Nanobody edits against a tail fiber assembly protein

The target is the tail fiber assembly protein of Limnobaculum zhutongyuii.

Target sequence: METIFYSAKTNSAYPESLKGEYMQAGSWPDDAMEISGAIYTEFFMSHPPDGKVRMADESGLPLWGDIPLPTPEELKVIANAKKQSLMDAANSHINAYQWPSKLALGRLNDADKGKFNRWLDYLDALNAIDTSLVPDIEWPTTPE

Starting nanobody, numbered sequentially along the chain: EVQLVESGGGLVQAGGSLRLSCVASGIDISDKALAWYRQPPGNERDWVATIFGSTTNYADSVKGRFTVSRDNAKNTLYLQMNSLEPEDTATYYCWDFDARIWGQGTLVTVSS

Backbone model:
């Protein structure tokens, strides 16, 4: 196995074969430390334990730390993106089936009126979501 | 089991471009909120961009230069990075909001 270095500053592994390229670019980390093949396999080639992420310890070696939580602002951004995407998909679905036009011209049968109403209820529920209530948002189930 | 694997990092000169990939397995990313984060040397992990459906959001420091996208058929998240600056040097991680998992990271080094 090729010699592998770890840098706590970058939380990354560096193969020795690339050292020359990094040094010529002035980018070889000054805290690079050779790590064993076993350490490389555990922290870079294996699936992390549930709820863990690779971090550097105080000795400059990798360890499994707890997953950092997103900030409330990041959670709100994600929730707003999900709300908008679900609303766009629902509107696209309604328009693809031409339900509004068919209803206006009397061409929508009772079964499809029922579907249209369920999708409108879904849109109403989505629109009512207050995304400032992250992480405690109940997302409505997409209709069939 | 669920995994995210980043790739596409490397050395690049300032002003250059890179495209990062994050390949998912064990989940279908088409209905997930996904994000890119980065950890600059000696610093904490910072948010870069999010995508859900067709909706994207970016940190102010990368707006206009970075584009997040995905290919649902390949189950892959992308980050197109243009006009790279030395301050963009970091290890880049993808993250799945719903599954609460991180990838292993891919190092991007931007030289002056």
């Amino acid at each position: 196995m090729e010699t592998i270095f770890y840098s706590a500053k970058t939380n990354s592994a560096y193969p020795e074969s690339l050292k020359g390229e990094y040094m010529q670019a002035g980018s070889w980390p000054d805290d690079a430390m050779e790590i064993s093949g076993a350490i490389y396999t555990e922290f870079f080639m294996s699936h992390p334990p549930d709820g863990k992420v690779r971090m550097a310890d105080e000795s400059g070696l990798p360890l499994w730390g707890d997953i950092p939580l997103p900030t409330p602002e990041e959670l709100k951004v994600i929730a707003n993106a999900k709300k908008q995407s679900l609303m766009d998909a629902a509107n696209s679905h309604i328009n693809a089936y031409q339900w509004p036009s068919k209803l206006a011209l009397g061409r929508l049968n009772d079964a499809d009126k029922g579907k249209f109403n369920r999708w409108l209820d879904y849109l109403d529920a989505l629109n009512a979501i207050d995304t400032s209530l992250v992480p405690d948002i109940e997302w409505p189930t997409t209709p069939e | 089991e669920v995994q995210l694997v980043e790739s596409g990092g490397g050395l690049v000169q300032a002003g250059g471009s890179l495209r990062l990939s994050c390949v998912a397995s064990g989940i279908d990313i088409s209905d997930k909120a996904l994000a890119w984060y980065r950890q600059p040397p000696g610093n904490e992990r910072d948010w870069v961009a999010t995508i859900f459906g067709s909706t994207t959001n970016y940190a102010d420091s990368v707006k206009g230069r970075f584009t997040v996208s995905r290919d649902n058929a390949k189950n892959t998240l992308y980050l197109q990075m243009n006009s790279l600056e030395p301050e963009d040097t970091a290890t880049y991680y993808c993250w799945d909001f719903d599954a609460r998992i991180w990838g292993q990271g891919t190092l991007v080094t931007v030289s002056s």

All structures and binding outcomes here come from computation, and none has been measured.

The first variant is p.Ala33Trp, in the nanobody's CDR1 loop, where the alanine just grazes Ile78 on a target helix. The edit is predicted to weaken binding, and the starting design remains the running best. The model cannot place the variant on the target with confidence. Tryptophan's double ring probably needs more room than this position offers.

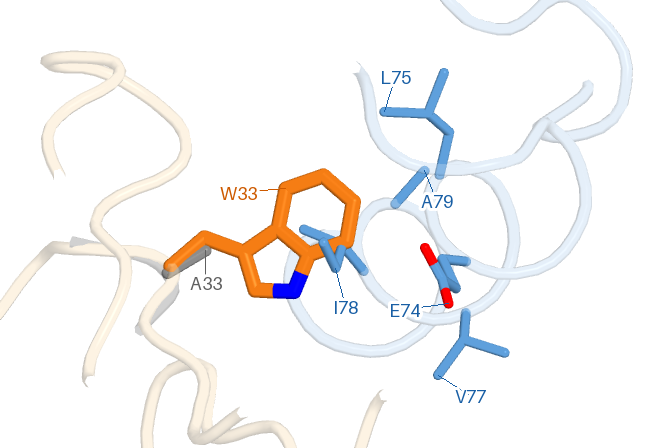
The p.Ala33Trp variant laid onto the earlier design's pose near target Glu74, Leu75, Val77, Ile78 and Ala79, with the old side chain gray, the new one orange and target residues blue. In every panel, a dashed line is a polar contact in that particular model; the text goes by what most predictions agree on, which may be fewer bonds.

In CDR2, p.Phe52Trp enlarges a ring that rests against Ala81, Lys82 and Ser85, farther along the same target helix. This is computed to be unfavorable, so the phenylalanine stays. No reliable binding arrangement emerges, and a plausible reading is that the surface accommodates a single ring better than a fused pair.

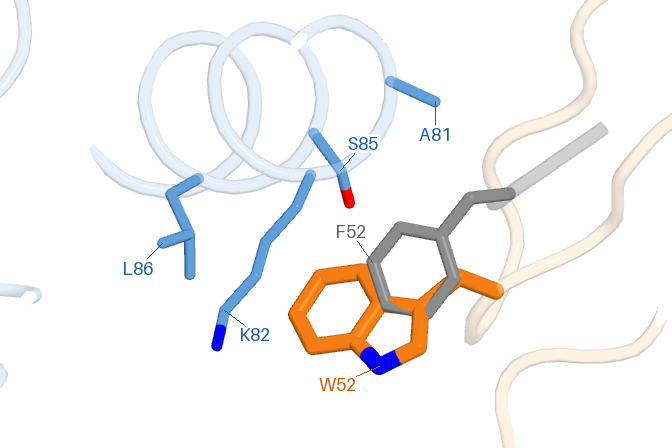
The p.Phe52Trp edit with target Ala81, Lys82, Ser85 and Leu86.

Nearby, p.Ser54Ala removes the hydroxyl from a CDR2 serine that only brushes target Ser85. Predicted binding is essentially unchanged, and the edit is not kept. The alanine makes no consistent contact with the target, which suggests that the serine's light touch contributes little.

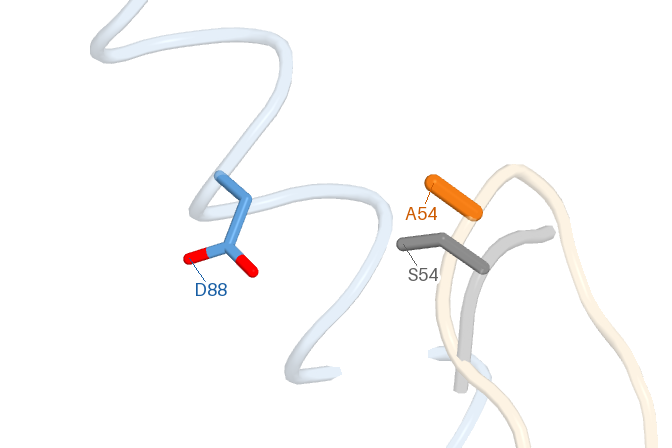
The p.Ser54Ala edit with target Asp88.

The edit p.Thr50Asp puts a negative charge in place of a CDR2 threonine that lies against target Ile78. It is predicted to weaken binding and is set aside. The variant's position on the target becomes uncertain. Threonine has a methyl group to offer the greasy isoleucine, whereas aspartate would probably have to shed water there without a charged partner to compensate.

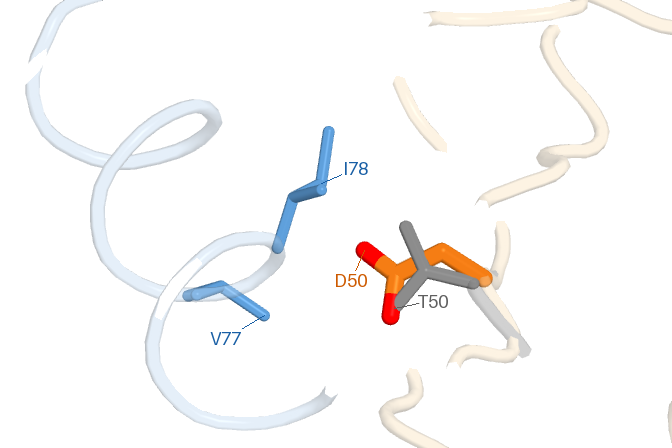
The p.Thr50Asp variant laid onto the earlier design's pose, with target Val77 and Ile78.

Aspartate next goes into CDR3, with p.Ala99Asp, replacing an alanine that has no lasting contact with the target. The change is computed to be favorable, and this variant becomes the running best.

Asp99 does not engage the target either, but its neighbors shift. The nanobody's Asp98 forms a salt bridge with target Lys82, its Phe97 reaches target Ala79, and its Ala35 meets target Ile78. Meanwhile, hydrogen bonds from the nanobody's Gly42 and Gln104 to target Lys9 and Arg54, respectively, are lost. The benefit looks indirect, perhaps coming from a CDR3 shape that presents its other side chains better.

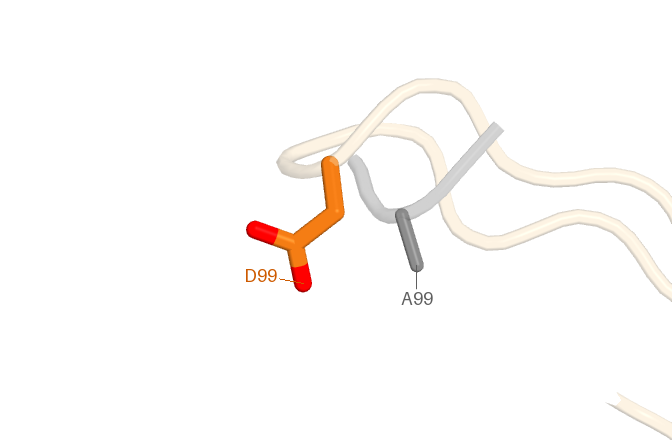
The p.Ala99Asp edit, with no target residue close enough to be drawn.

With Asp99 in place, p.Phe52Glu swaps the CDR2 ring, now lying against target Lys82 and Leu86, for an acid. Binding is predicted to weaken sharply, and the running best stands. The model finds no dependable placement for this variant. Although a nearby lysine might seem to invite glutamate, the ring probably matters because it covers the leucine and the hydrocarbon stretch of that lysine, which a flexible, charged side chain does poorly.

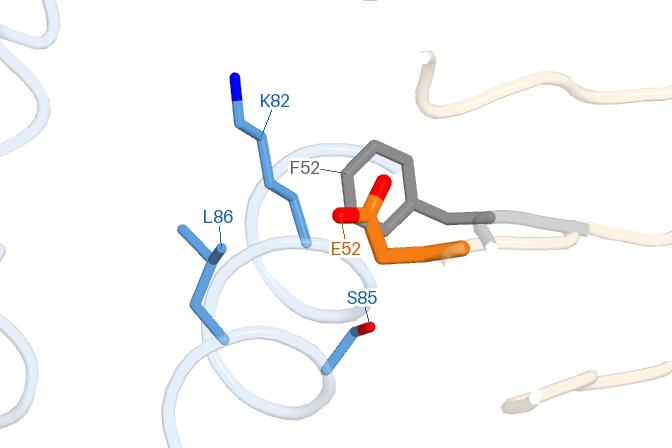
The p.Phe52Glu edit with target Lys82, Ser85 and Leu86.

In CDR3, p.Phe97Arg replaces a phenylalanine nestled against target Leu75, Ile78 and Ala79. The edit is computed to be strongly unfavorable and is dropped. The complex can no longer be modelled confidently. Those target residues are all nonpolar, so the likely cost is the loss of a well-fitted ring, compounded by a charge in an oily site.

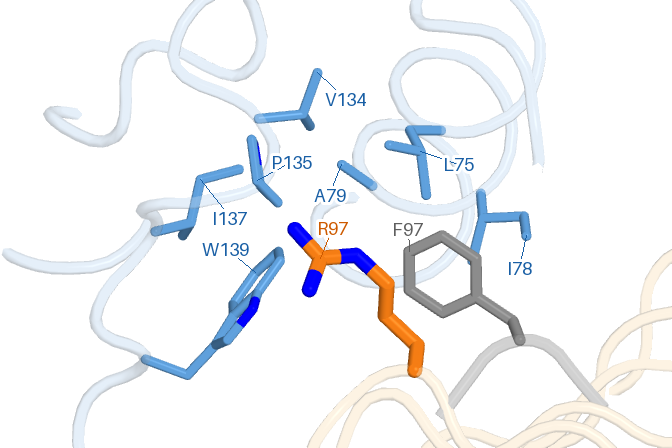
The p.Phe97Arg edit with target Leu75, Ile78, Ala79, Val134, Pro135, Ile137 and Trp139.

The next variant, p.Asn57Asp, turns an amide into an acid of similar shape at a CDR2 position that skims target Ala81. This is predicted to strengthen binding, and Asp57 joins Asp99 in the running best.

The aspartate itself only grazes target Val77. In the nanobody's framework, Tyr37 gains contact with target Pro70, Trp47 meets target Glu74, and Gly42 recovers its backbone hydrogen bond to target Lys9, while Thr55 in CDR2 loses touch with target Ser85. The nanobody may be sitting a little differently, but no direct contact explains why the acid helps.

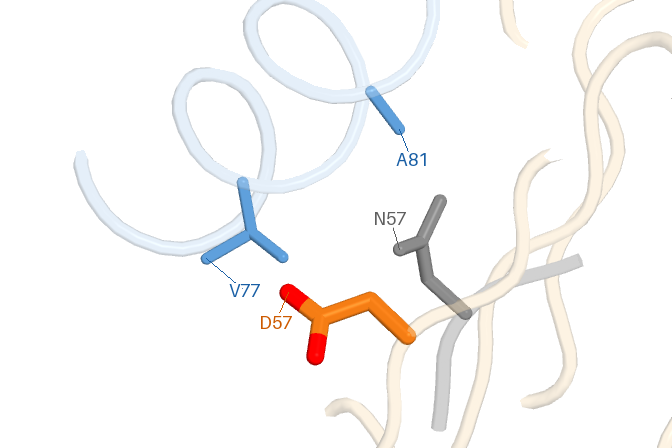
The p.Asn57Asp edit with target Val77 and Ala81.

With p.Thr55Leu, a longer, fully nonpolar side chain replaces the CDR2 threonine that leans on target Ala81. The result is computed to be unfavorable, and threonine is retained. Leucine keeps the Ala81 contact and extends to target Gln84 and Ser85, but the nanobody's Thr91 loses its hydrogen bond to target Ser12. The added contacts are with polar residues that may gain little from leucine, and its bulk could nudge the framework out of place.

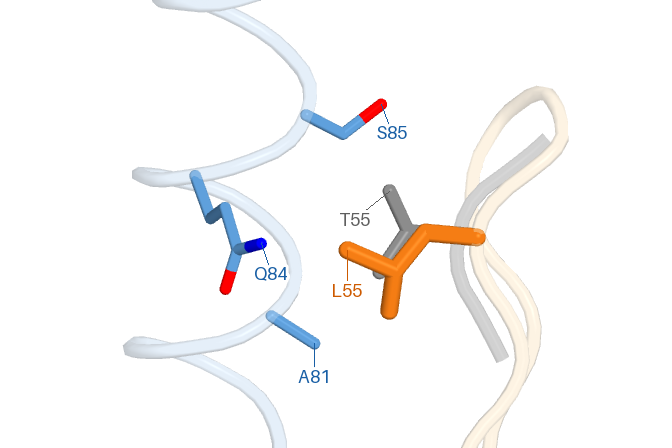
The p.Thr55Leu edit with target Ala81, Gln84 and Ser85.

The edit p.Arg100Val shortens a CDR3 residue that touches target Leu69 and Pro135 and hydrogen-bonds to the backbone of Pro135. It is predicted to weaken binding greatly and is not carried forward.

Valine reaches only target Pro70. The nanobody's Thr55 and Trp95 pick up contacts with target Ser85 and Ile78, but its Glu1, Tyr37 and Gly42 let go of target His47, Pro70 and Lys9. Arginine's length and hydrogen-bonding tip probably tie CDR3 to the target's Pro135 loop, and valine has neither.

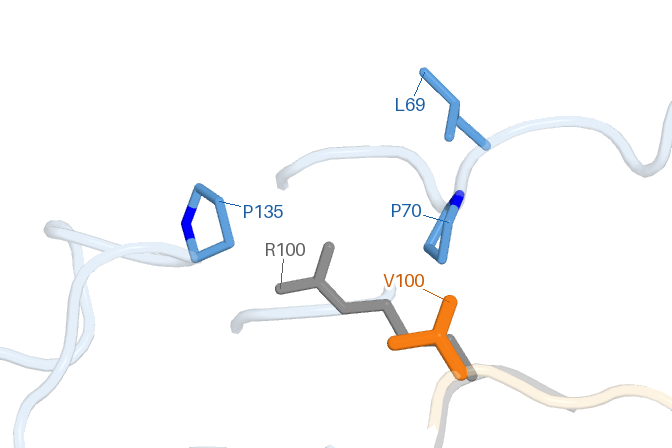
The p.Arg100Val edit with target Leu69, Pro70 and Pro135.

Back in CDR1, p.Ala33Val modestly enlarges the alanine, which now lightly touches target Ile78 and Lys82. Here the change is computed to be unfavorable, so alanine stays.

Valine presses more firmly on both residues, and the nanobody's Arg45 gains contact with target Pro68. However, its Trp47, Thr50 and Thr55 lose their contacts with target Glu74, Ile78 and Ala81, all on the same helix. Together with the tryptophan result, this suggests that extra bulk at position 33 props the nanobody away from that helix.

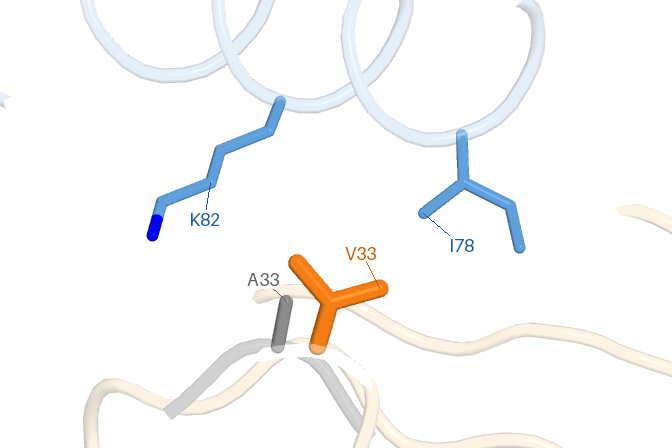
The p.Ala33Val edit with target Ile78 and Lys82.

The variant p.Thr55Ser keeps the hydroxyl but removes the methyl from the CDR2 residue resting on target Ala81. Predicted binding weakens, leaving the running best as it is. Serine loses Ala81 and merely brushes target Ser85, and the nanobody's Glu1 parts from target His47. Since leucine also fares worse, threonine's compact, branched shape seems to suit this spot.

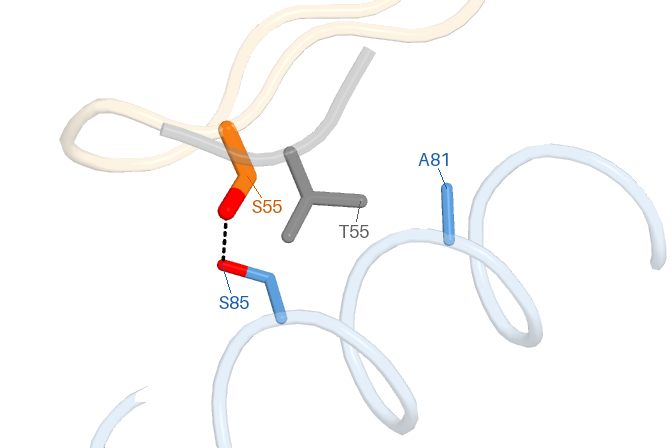
The p.Thr55Ser edit with target Ala81 and Ser85.

Next, p.Phe52His substitutes a smaller, polar ring in CDR2. The phenylalanine at this stage touches target Lys82, Ser85 and Leu86, with a backbone hydrogen bond to Ser85. The edit is predicted to strengthen binding and enters the running best.

Histidine preserves those interactions and adds a side-chain hydrogen bond to Ser85. The nanobody's Trp47 and Thr55 also gain contact with target Ile78 and Ser85, respectively. Histidine seems to match this partly polar surface by offering a flat face and a hydrogen-bonding nitrogen, without tryptophan's bulk or glutamate's negative charge.

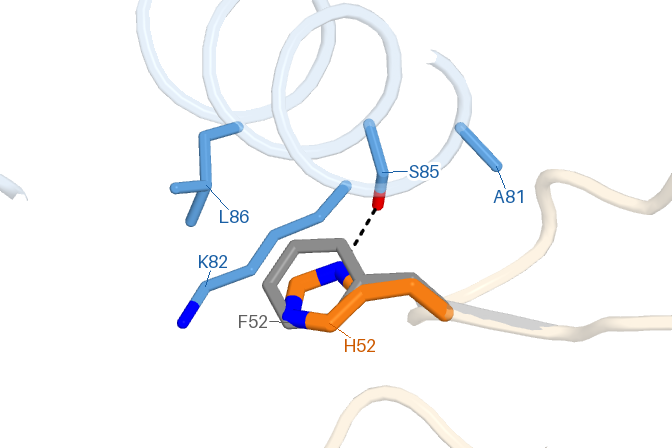
The p.Phe52His edit with target Ala81, Lys82, Ser85 and Leu86.

In CDR1, p.Lys32Tyr replaces a lysine that makes no regular contact with the target. This is computed to be favorable, and Tyr32 is carried forward alongside His52, Asp57 and Asp99.

The tyrosine also stays clear of the target. The nanobody's Pro41 gains contact with target Lys9, while its Tyr37 and Trp47 lose target Ile78 and its Ser111 loses target Ala25. These changes do not account for the gain. Tyrosine may steady the loop, or removing a positive charge may help, but both are guesses.

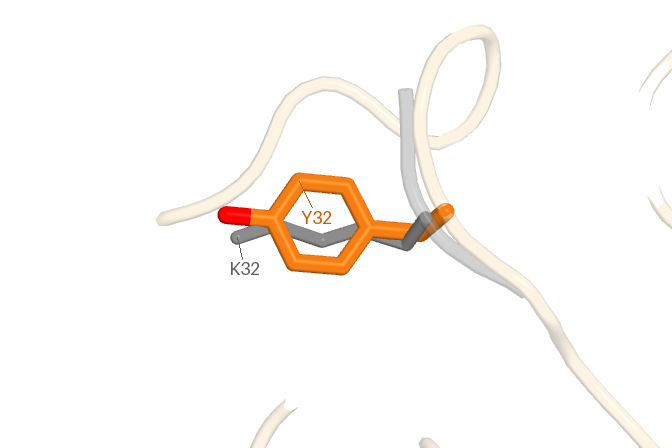
The p.Lys32Tyr edit, with no target residue close enough to be drawn.

With Tyr32 present, p.His52Phe restores the original CDR2 ring, replacing the histidine that lies against target Lys82, Ser85 and Leu86 and hydrogen-bonds to Ser85. The reversal is predicted to weaken binding, so histidine remains. Phenylalanine keeps the packing and the backbone hydrogen bond, losing only the side-chain bond to Ser85. That clean comparison supports the idea that this bond gives histidine its advantage.

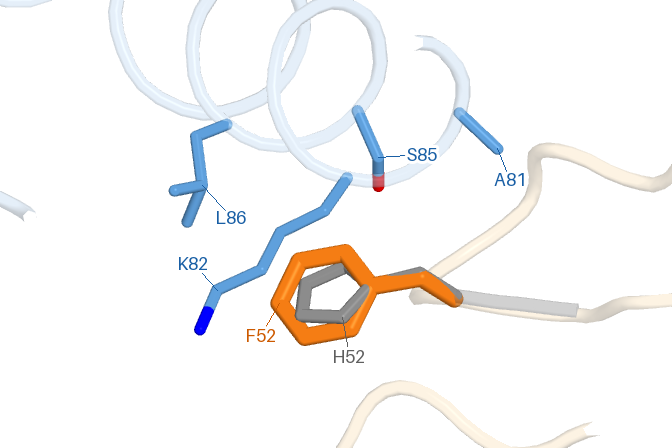
The p.His52Phe edit with target Ala81, Lys82, Ser85 and Leu86.

The edit p.Ile101Arg introduces a long, charged side chain at a CDR3 position with no persistent target contact. It is computed to be highly unfavorable and is discarded. The model cannot settle on how the variant binds, so contacts offer no explanation. The isoleucine may support the loop's own structure between the nanobody's Arg100 and Trp102, both of which touch the target.

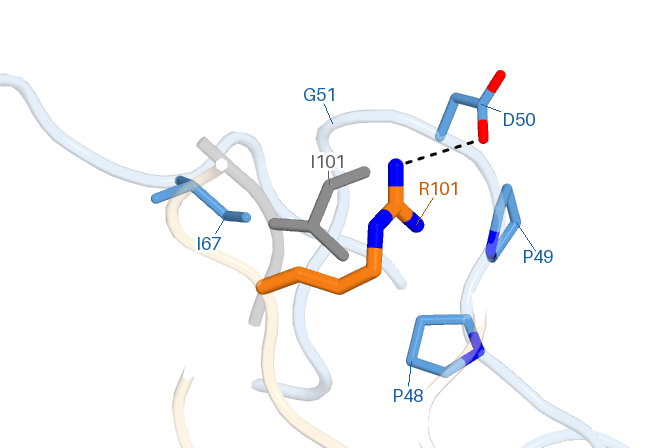
The p.Ile101Arg edit with target Pro48, Pro49, Asp50, Gly51 and Ile67.

With p.Phe97Leu, the CDR3 ring contacting target Leu75, Ile78, Ala79 and Val134 gives way to another hydrophobic side chain. A large weakening of binding is predicted, and the phenylalanine is kept. No trustworthy placement is found for the variant. Being nonpolar is apparently not enough here, and leucine probably lacks the reach and flat surface to span these residues.

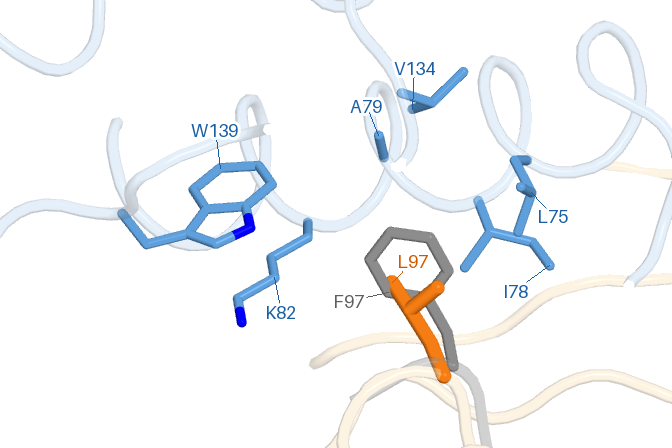
The p.Phe97Leu edit with target Leu75, Ile78, Ala79, Lys82, Val134 and Trp139.

The variant p.Phe97Thr puts a small, partly polar residue against the same target patch of Leu75, Ile78, Ala79 and Val134. This too is computed to be strongly unfavorable, and the running best holds. Again the arrangement of the complex is uncertain. Threonine likely leaves much of the site empty, and the results for arginine, leucine and threonine together point to a need for the aromatic ring.

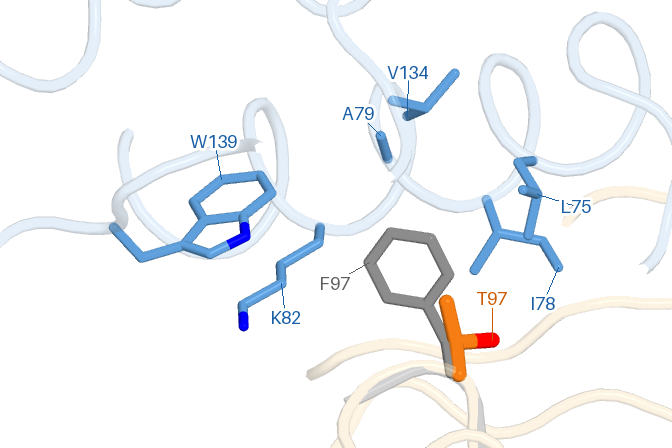
The p.Phe97Thr variant laid onto the earlier design's pose, with target Leu75, Ile78, Ala79, Lys82, Val134 and Trp139.

The best design overall carries p.Lys32Tyr, p.Phe52His, p.Asn57Asp and p.Ala99Asp. It is predicted to bind far more strongly than the starting nanobody, and its interface is modelled with confidence.

Final nanobody: EVQLVESGGGLVQAGGSLRLSCVASGIDISDYALAWYRQPPGNERDWVATIHGSTTDYADSVKGRFTVSRDNAKNTLYLQMNSLEPEDTATYYCWDFDDRIWGQGTLVTVSS

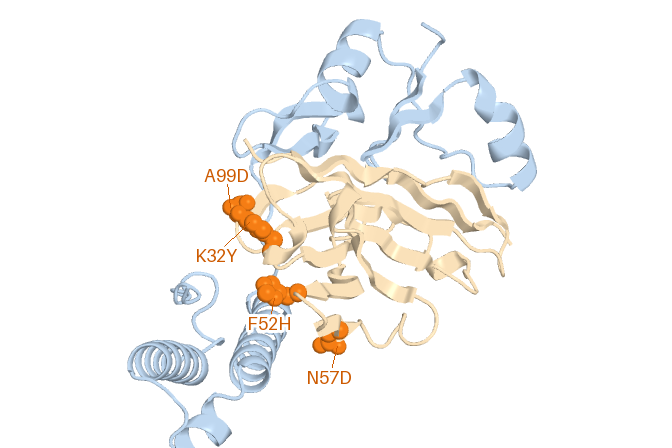
The whole final complex, with the target pale blue, the nanobody pale orange and side chains that differ from the start as orange spheres.

The predictions favor a nanobody that fits closely along the target helix from Glu74 to Leu86 and reaches the loop around target Pro135. On the nanobody, that means phenylalanine at 97 for the nonpolar patch, arginine at 100 to bond with the backbone of target Pro135 and pair with target Asp136, and histidine at 52 to cover target Lys82 and Leu86 while bonding to Ser85. Alanine at 33 and threonines at 50 and 55 keep the fit snug, and Asp98 supplies a salt bridge to target Lys82. Tyr32, Asp57 and Asp99 are favored despite little or no direct contact.

The framework also carries much of the modelled interface, though no variant tests it. Its Tyr37, Trp47 and Trp102 provide aromatic surface along the target stretch from Ile67 to Val77, its Thr91 and Tyr93 hydrogen-bond around target Thr10 to Ser12, and its Leu11 and Leu107 cover target Tyr22 and Tyr14.

The predictions argue against extra bulk at nanobody position 33, acids at 50 or 52, tryptophan at 52, resizing Thr55, shortening Arg100, arginine at 101 and giving up the ring at 97. They favor preserving the fit of the whole surface over adding contacts at one residue.